# Design review: a nanobody against NrdH-redoxin

Target, NrdH-redoxin from Auritidibacter (possibly one domain of it): MSTDDCAPDTPPPVLQVLVKSGCHLCEEAIATAEQIAEEFHVDCGVIDASLRPDLAERFVEEIPVLFVDGLQRDFWRIDTVRLRALLSARRPSSDRPSIEAE

Starting nanobody, numbered sequentially from its first residue: QVQLQESGGGLVQAGGSLRLSCAASGTTFRYNNVGWYRQAPGKEREFVAAISRRGRTEYADSVKGRFTISRDNAKNTVYLQMNSLKPEDTAVYYCAVSSGYRGDYRNPDYWGQGTQVTVSS

Predicted starting complex, target first:
């Protein structure tokens, strides 16, 4: 089985933010990622480290961590200029219209 | 470690009401999706209701209009208000939590121990 169980009928979000409780930067990171995801019409997910001890251990000093398409791209405070540039450079997907129609 | 504790179950007459609570420790409901499930004797566990981290709710058809799920993030607690109870609602009720990145509350990561609800006719 894979290390991260994904719902079979739901693609992973383009943006994901790894967070933990008691983390003063995490709320701002979530708000920033969600705002920018909305601007670019992509999904944003939140991964709670308390439910993923493997990720908590791997990223212990970097939470909150921003992932774009599953790759770590930022941590602590999201650089919004760089995130917008990354999303602008993404090739439009033929699957995006069906996700957005929902 | 993550722990979920349900409370508020009990015996109630048909047509009555109960409110279940689920309190969490070791995690926060603020970042997670939370669901209620139930299992009657001899039956498989079934979905009842869910609330996403952003507040969106879903209900099984059998409980729509009678049950309401809600969340109080300040108390780290999720509630299930059960009105117009029927004998068919008799079951052990479980709360369960899942990460929001999975997008599917039907595959919870952690489960509570359950609380019994019994509806007499």
């Amino acid at each position: 089985m894979s290390t991260d169980d994904c719902a079979p009928d739901t693609p992973p979000p383009v943006l994901q933010v790894l967070v933990k409780s008691g983390c003063h930067l995490c709320e701002e990171a979530i708000a920033t990622a969600e705002q920018i995801a909305e601007e670019f019409h992509v999904d944003c997910g939140v991964i709670d480290a308390s439910l993923r001890p493997d990720l908590a251990e791997r990223f212990v000093e970097e939470i909150p961590v921003l992932f774009v398409d599953g790759l770590q791209r930022d941590f602590w405070r999201i650089d919004t200029v760089r995130l917008r540039a990354l999303l602008s450079a993404r090739r439009p997907s033929s699957d995006r219209p069906s996700i957005e129609a929902e | 470690q993550v722990q979920l504790q349900e409370s508020g179950g009990g015996l109630v007459q048909a047509g009555g009401s109960l409110r279940l609570s689920c309190a969490a420790s070791g995690t926060t409901f603020r970042y997670n999706n939370v669901g209620w499930y139930r299992q009657a004797p001899g039956k498989e566990r079934e979905f009842v209701a869910a609330i996403s981290r952003r507040g969106r709710t879903e209900y099984a058809d059998s409980v729509k209009g009678r049950f309401t799920i809600s969340r109080d993030n300040a108390k780290n607690t999720v509630y299930l208000q059960m009105n117009s109870l029927k004998p068919e609602d008799t079951a052990v009720y479980y709360c369960a939590v899942s990460s929001g990145y999975r997008g599917d509350y039907r595959n919870p990561d952690y489960w509570g121990q359950g609380t019994q609800v019994t509806v007499s006719s």

The structures and the verdicts on binding below are all computed; no experiment stands behind them.

## 1. Positions 32 and 53

This design combined isoleucine in place of Asn32 with serine in place of Arg53. Its predicted strength of binding shrank greatly, so the starting design remained the parent. There, Asn32, in the first binding loop (CDR1), hydrogen-bonded to the target's Asp48 and packed against its Asp48 and Leu51. Arg53, in CDR2, formed a salt bridge with the target's Glu34 and packed on its Val46. The variant had no trustworthy modelled pose. Serine has no charge to offer Glu34, which may be part of the reason, but the two replacements were not separated.

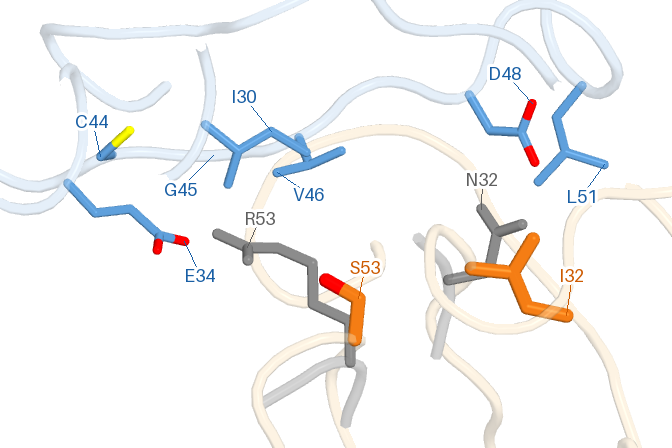
Isoleucine in place of Asn32 and serine in place of Arg53, with the old side chains gray, the new ones orange, and target residues including Glu34, Val46, Asp48 and Leu51 blue. Dashes in these pictures mark polar contacts in a single prediction; some don't hold up in repeat predictions, and the text doesn't count them.

## 2. Positions 53 and 99

Here asparagine stood in place of Arg53 and phenylalanine in place of Ser99. With both introduced, the modelled complex was much weaker, and the parent was kept. Arg53 had its salt bridge to the target's Glu34; the side chain of Ser99, in CDR3, hydrogen-bonded to the backbone of the target's Val46. The model gave no dependable placement for either newcomer. Asparagine is polar but uncharged, so the lost charge pairing is a plausible contributor.

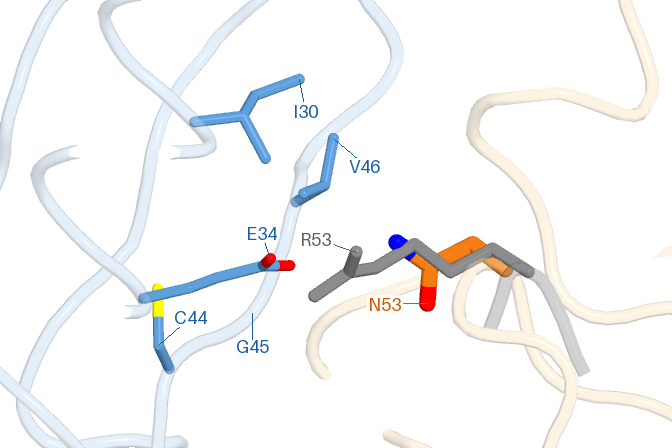
Asparagine in place of Arg53, near the target's Glu34, Cys44 and Val46.

## 3. Positions 53, 54, 98 and 101

Four replacements came together: proline for Arg53, glycine for Arg54, and tryptophan for both Ser98 and Tyr101. The variant's affinity was estimated to be lower than the parent's, and none was carried forward. In the parent, Arg54 only grazed the target's Glu34 and Ser98 its Leu51, while Tyr101 paired backbone to backbone with the target's Val46. The new pose was too uncertain to compare. Two positive charges near Glu34 had gone, which may have hurt, though no single change can be blamed.

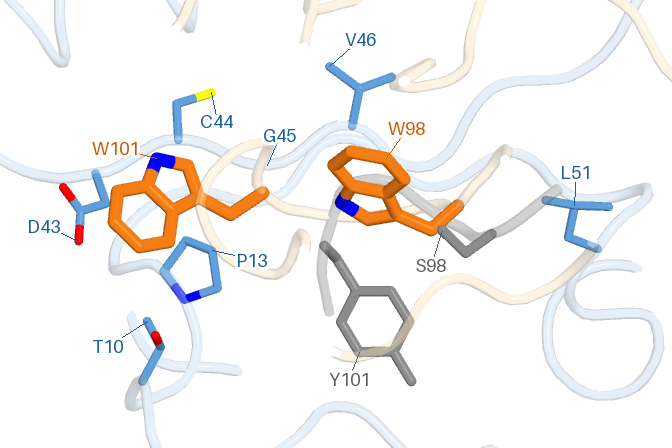
Tryptophan in place of Ser98 and of Tyr101, near the target's Cys44, Val46 and Leu51.

## 4. Positions 31 and 33

Both replacements lay in CDR1: tryptophan in place of Tyr31 and arginine in place of Asn33. Against the target, they made for a better predicted binder, and both passed into the new parent. Tyr31 had packed on the target's Val19, Glu27, Ile30 and Asp48 and hydrogen-bonded to Glu27. Trp31 kept all of that and added Lys20, Ser21 and Val46, plausibly because its aromatic surface is larger. Position 33 had no steady target contact before or after. Elsewhere, the backbone of Gly26 gained a hydrogen bond to the target's Ser50, while Gly100 lost its backbone pairing with Val46.

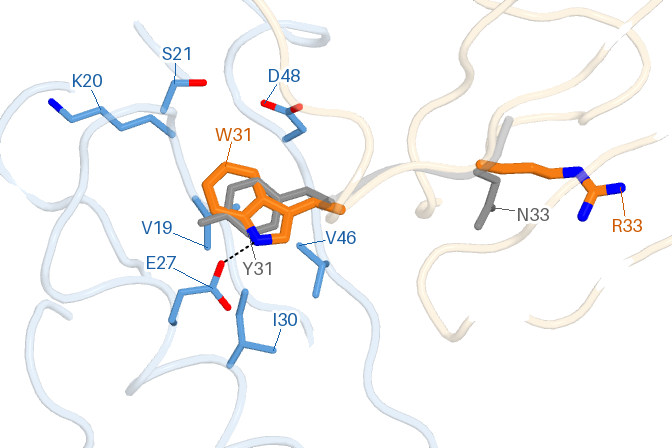
Tryptophan in place of Tyr31 and arginine in place of Asn33, with the target's Val19, Lys20, Glu27, Ile30 and Val46.

## 5. Positions 27 and 101

This design carried serine in place of Thr27 and phenylalanine in place of Tyr101. According to the structural model, the pair decreased binding to the target sharply, and the parent stood. Thr27, in CDR1, had hydrogen-bonded to the target's Asp48 and Ser50 and packed on Leu51. Tyr101, in CDR3, now packed on the target's Gln16, Ile47, Ile99 and Glu100 and hydrogen-bonded to its Ser98. No firm pose emerged for the variant. Phenylalanine lacks tyrosine's hydroxyl, so that last bond may have been lost.

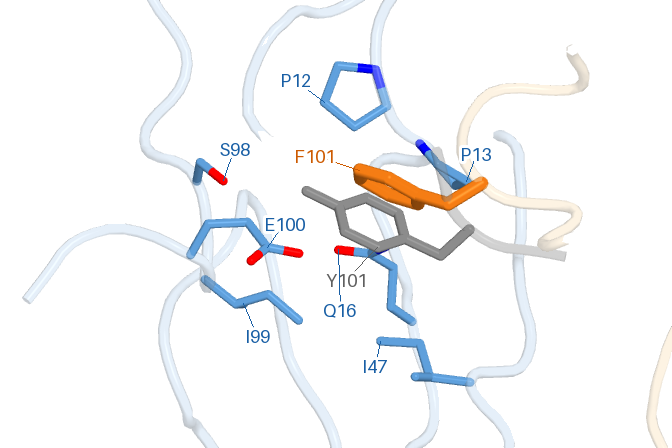
Phenylalanine in place of Tyr101, laid onto the earlier design's pose, near the target's Gln16, Ile47, Ser98 and Glu100.

## 6. Positions 32 and 101

The replacements were arginine for Asn32 and leucine for Tyr101. Relative to the parent, they seemed to disfavor the predicted complex strongly, and neither was kept. Asn32 still held its hydrogen bond to the target's Asp48 and its packing on Leu51; Tyr101 still lay against Gln16, Ile47, Ile99 and Glu100. The contacts of the new residues could not be read with confidence. Arginine is much bulkier than asparagine and may not have fitted, but that is only an inference.

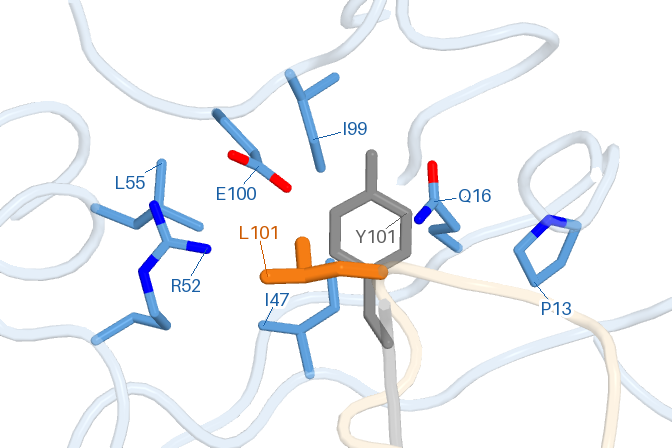
Leucine in place of Tyr101, near the target's Gln16, Ile47, Ile99 and Glu100.

## 7. Positions 30 and 32

Asparagine in place of Arg30 was paired with tyrosine in place of Asn32. For this variant, the predicted strength of binding shrank greatly, leaving the parent unchanged. Arg30 had formed a salt bridge with the target's Glu27, beside Asn32 and its contacts to Asp48 and Leu51. The modelled arrangement was again unreliable. Asparagine cannot supply the positive charge that Glu27 had been paired with, a likely but unisolated cost.

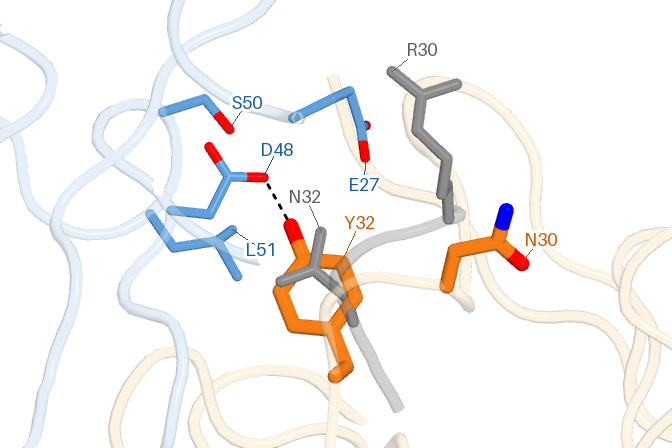
Asparagine in place of Arg30 and tyrosine in place of Asn32, near the target's Glu27, Asp48 and Leu51.

## 8. Positions 26, 28, 98 and 100

This design held leucine for Gly26, alanine for Thr28, arginine for Ser98 and phenylalanine for Gly100. With all four introduced, the modelled complex was far weaker, and the parent was retained. Only Gly26 had made a firm contact, through its backbone to the target's Ser50; the others merely brushed the target. With no settled pose and four changes at once, the contacts do not explain the result.

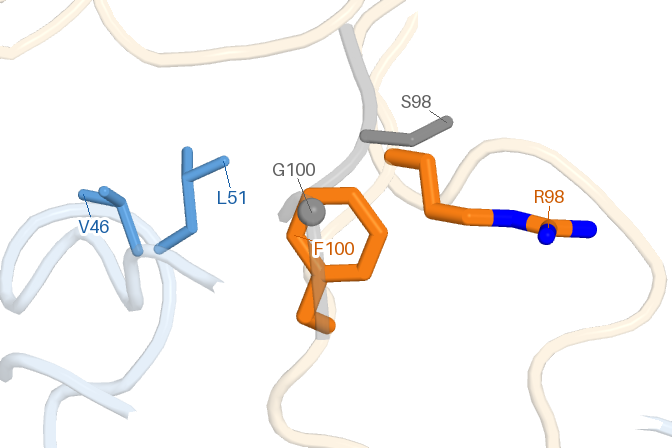
Arginine in place of Ser98 and phenylalanine in place of Gly100, laid onto the earlier design's pose, near the target's Val46 and Leu51.

## 9. Positions 29 and 100

Leucine replaced Phe29 and threonine replaced Gly100. The variant's affinity was estimated to be higher than the parent's, and both replacements were carried forward. Position 29 had no steady target contact either way. Gly100 had only skimmed the target's Val46, whereas the side chain of Thr100 hydrogen-bonded to that residue's backbone. Threonine brings a polar group that glycine lacks, a reasonable partial explanation. Thr28 also gained hydrogen bonds, from its side chain to the target's Ser21 and from its backbone to Asp48, and Ser99 now packed on the target's Arg52.

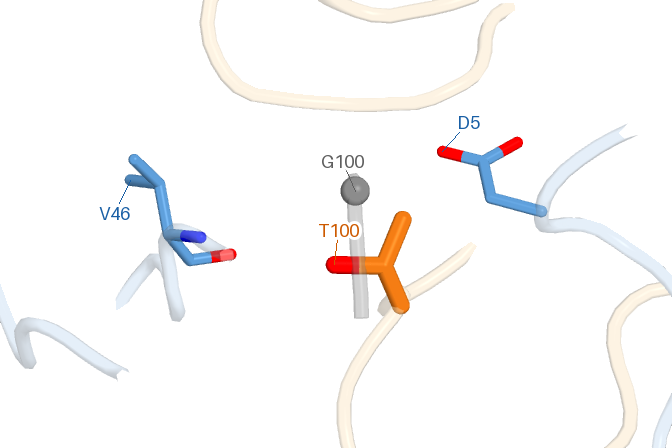
Threonine in place of Gly100, near the target's Asp5 and Val46.

## 10. Positions 26, 52, 53 and 56

Leucine for Gly26, tyrosine for Ser52, lysine for Arg53 and proline for Arg56 were tried together. Against the target, they made for a much worse predicted binder, and the parent held. Leu26 kept the backbone bond to the target's Ser50, and Tyr52 gained packing on Asp4. Lys53, however, only grazed Glu34, Cys44 and Val46, where Arg53 had made a salt bridge, a hydrogen bond to Cys44's backbone and packing. Trp31 also lost its hydrogen bond to Glu27. Lysine is positive too, so charge alone may not suffice at 53.

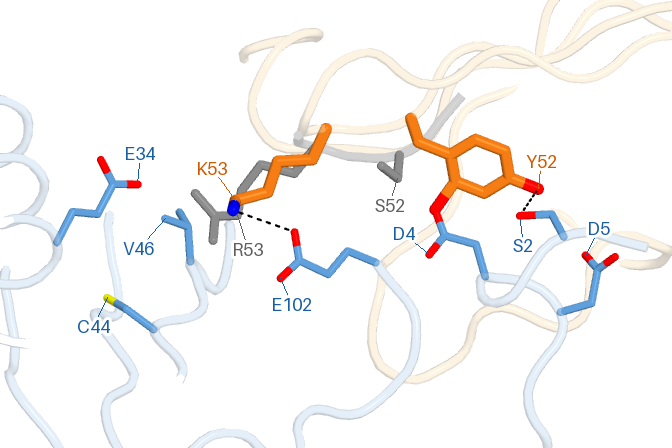
Lysine in place of Arg53 and tyrosine in place of Ser52, near the target's Asp4, Glu34, Cys44 and Val46.

## 11. Positions 54 and 103

Lysine took the place of Arg54, and alanine that of Gly103. According to the structural model, this left binding to the target about unaffected, and the parent was not replaced. Arg54's side chain had hydrogen-bonded to the backbone of the target's Cys44; Lys54 packed on Asp4 instead. Ala103 lightly touched Pro8. Ser99 lost its packing on the target's Arg52, and the binder's Arg102 came close to that like charge. Lysine's retained positive charge beside Asp4 may have helped offset the losses.

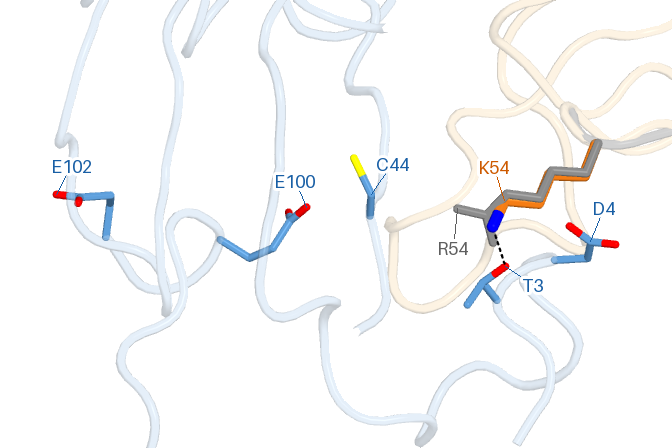
Lysine in place of Arg54, near the target's Asp4 and Cys44.

## 12. Positions 54 and 105

Lysine again replaced Arg54, now with asparagine in place of Tyr105. Relative to the parent, the pair seemed to leave predicted complex formation much as it was, and the parent was kept. Lys54 made only slight contact with the target's Cys44. Tyr105, in CDR3, had packed on Asp5, Cys6 and Ala7; Asn105 retained only Cys6. Ser99 again left Arg52. The smaller side chain at 105 cost contacts without a clear predicted penalty, so that packing may matter little.

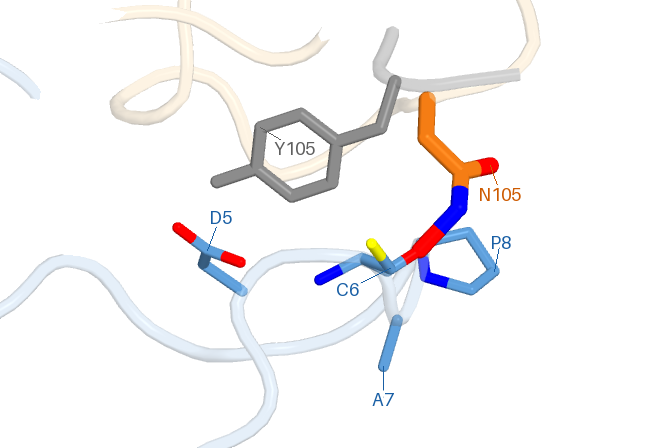
Asparagine in place of Tyr105, near the target's Asp5, Cys6 and Ala7.

## 13. Positions 101 and 105

Aspartate replaced Tyr101 and valine replaced Tyr105. For this variant, the predicted strength of binding roughly persisted, and the parent stayed. Tyr101 had packed on the target's Gln16, Ile47, Arg52 and Leu55, with a backbone hydrogen bond to Arg52. Asp101 kept Ile47 and formed a salt bridge with Arg52; Val105 kept only Cys6. The new pairing of opposite charges may have compensated for the lost aromatic packing.

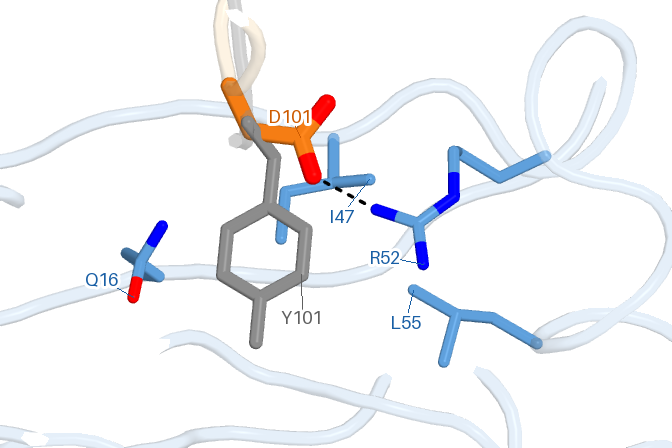
Aspartate in place of Tyr101, near the target's Gln16, Ile47, Arg52 and Leu55.

## 14. Positions 97 and 99

Two CDR3 replacements were made: tyrosine for Val97 and glutamate for Ser99. With them introduced, the modelled complex was far weaker, and the parent remained. Both new residues still packed on the target's Leu51, but the whole pose shifted. Thr28 lost its hydrogen bonds to Ser21 and Asp48, and Asn32 lost its own to Asp48. Larger side chains against Leu51 may have forced the shift.

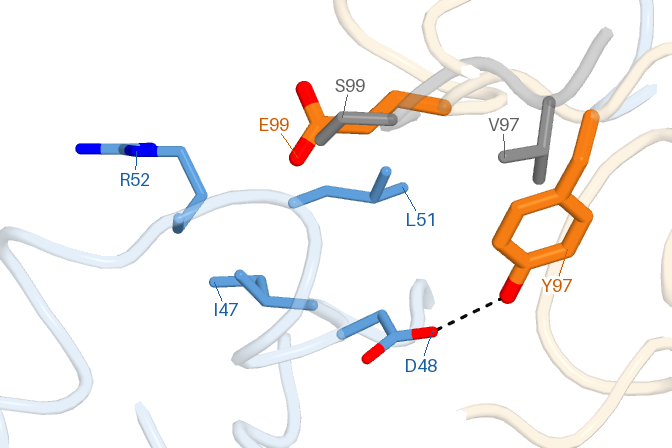
Tyrosine in place of Val97 and glutamate in place of Ser99, near the target's Asp48, Leu51 and Arg52.

## 15. Positions 33 and 105

This design had aspartate in place of Arg33 and proline in place of Tyr105. Its affinity was estimated to be close to the parent's, which was kept. Arg33 had packed on the target's Cys6; Asp33 sat near the like charge of Asp5. Pro105 made only faint contact with Met1 and Asp5. Since even an unfavorable charge and lost packing changed little, these positions probably carry little of the predicted binding.

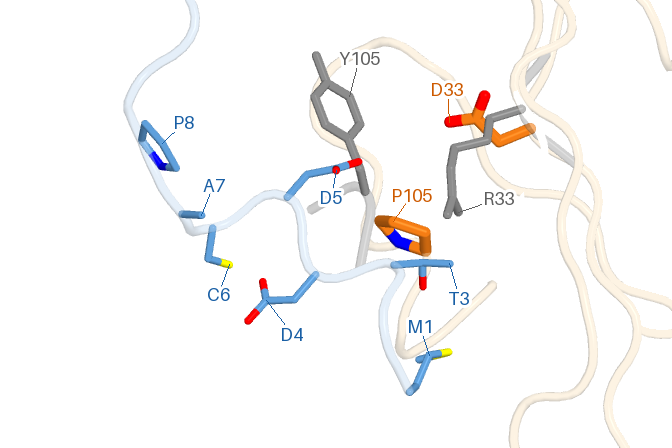
Aspartate in place of Arg33 and proline in place of Tyr105, near the target's Met1, Asp5, Cys6 and Ala7.

## 16. Positions 101, 102, 103 and 106

Four CDR3 replacements arrived together: leucine for Tyr101, asparagine for Arg102, alanine for Gly103 and asparagine for Arg106. Against the target, they made for a better predicted binder, and all four entered the new parent. Leu101 packed on the target's Ile47 and Glu100, giving up Gln16, Leu55 and the contacts with Arg52. Ala103 brushed Pro8; positions 102 and 106 had no steady contact. Thr27 regained packing on Leu51, while Tyr105 lost Cys6. Removing the positive charge of Arg102 near the target's Arg52 may have helped, but nothing isolates it.

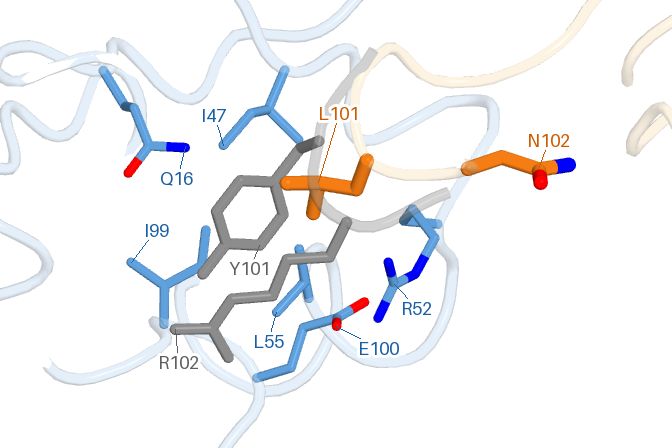
Leucine in place of Tyr101 and asparagine in place of Arg102, near the target's Ile47, Arg52 and Glu100.

## 17. Positions 52, 54, 99 and 110

The set was leucine for Ser52, lysine for Arg54, tryptophan for Ser99 and aspartate for Tyr110. According to the structural model, it decreased binding to the target sharply, so the parent stood. Leu52 packed on the target's Asp4 and Asp5 but lost Ser52's hydrogen bond to Asp4. Trp99 gained Ile47 and Arg52 alongside Leu51. Asp110 only grazed Leu51, on which Tyr110 had packed, and Trp31 lost its hydrogen bond to Glu27. A charged side chain suits a leucine poorly, one possible cause among four changes.

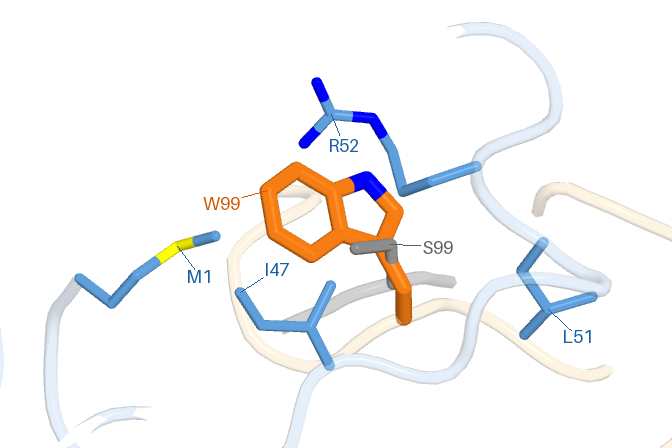
Tryptophan in place of Ser99, near the target's Ile47, Leu51 and Arg52.

## 18. Positions 27 and 103

Asparagine replaced Thr27, and glycine returned in place of Ala103. Relative to the parent, this seemed to disfavor the predicted complex strongly, and neither was adopted. Asn27 hydrogen-bonded to the target's Ser21 through both backbone and side chain, but lost Thr27's bond to Asp48 and packing on Leu51. The pose shifted, and Gly26 and Thr28 lost hydrogen bonds to Ser50 and Ser21. Asparagine is more polar than threonine, perhaps a poorer match for Leu51.

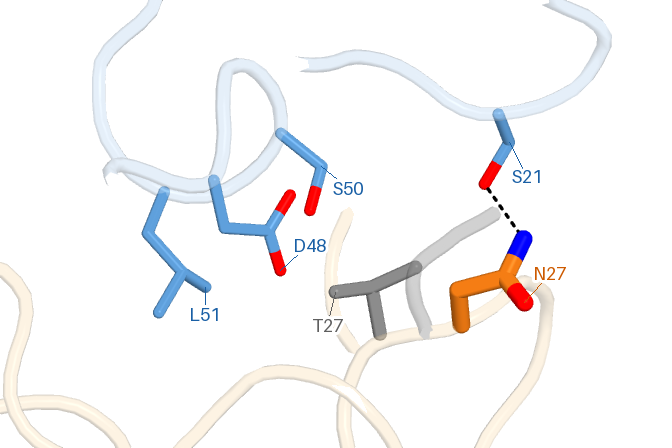
Asparagine in place of Thr27, near the target's Ser21, Asp48, Ser50 and Leu51.

## 19. Positions 31 and 53

Isoleucine was placed at both sites, in place of Trp31 and of Arg53. For this variant, the predicted strength of binding shrank greatly, and the parent was unchanged. Trp31 had its broad packing and its hydrogen bond to the target's Glu27; Arg53 had salt bridges with Asp5 and Glu34, a hydrogen bond to Cys44's backbone and packing on Val46. No reliable pose replaced them. Isoleucine can offer neither aromatic surface nor charge, a likely though unseparated loss.

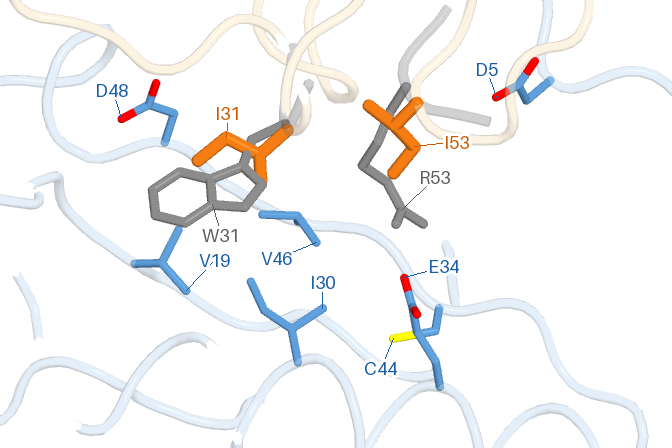
Isoleucine in place of Trp31 and of Arg53, near the target's Asp5, Glu27's neighbor Ile30, Glu34 and Val46.

## The best design

The best design was the one from section 16, predicted to bind far better than the starting nanobody. It combined Leu29, Trp31, Arg33, Thr100, Leu101, Asn102, Ala103 and Asn106.

Final nanobody: QVQLQESGGGLVQAGGSLRLSCAASGTTLRWNRVGWYRQAPGKEREFVAAISRRGRTEYADSVKGRFTISRDNAKNTVYLQMNSLKPEDTAVYYCAVSSTLNADYNNPDYWGQGTQVTVSS

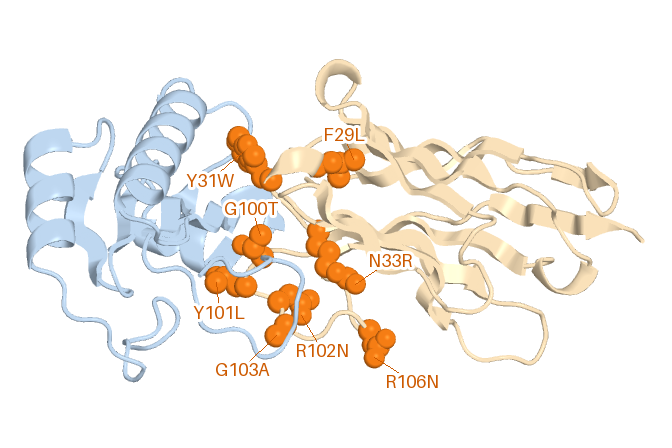
The whole final complex, with the target pale blue, the nanobody pale orange, and side chains that differ from the start as orange spheres.

## What this target wants from a binder

The predictions favor positive charge facing the target's acidic residues: Arg30 toward Glu27, and Arg53 toward Glu34 and Asp5. Every replacement of Arg53, lysine included, sat in a design predicted to be worse, though always with company. Position 31 favors a large aromatic that also hydrogen-bonds to Glu27; tryptophan looked better than tyrosine, but arrived with Arg33.

Around the target's Asp48 and Leu51, the predictions favor keeping Thr27 and Asn32, small polar residues that both bond and pack. Every alternative tried there fared much worse, again never alone. Val97, Ser99 and Tyr110 also meet Leu51; bulky or charged substitutes at 97 and 99, and aspartate at 110, appeared only in much weaker predicted designs. Threonine at 100 is favored for its bond to Val46's backbone, with the credit shared with Leu29.

Position 101 depends on context: leucine appeared in both a much weaker and a better design, and aspartate was roughly neutral. Positions 33 and 105 looked tolerant, as did lysine at 54 in two of its three designs. What to avoid, on this evidence, is giving up the arginine at 53, crowding Leu51, or disturbing the polar contacts around Asp48.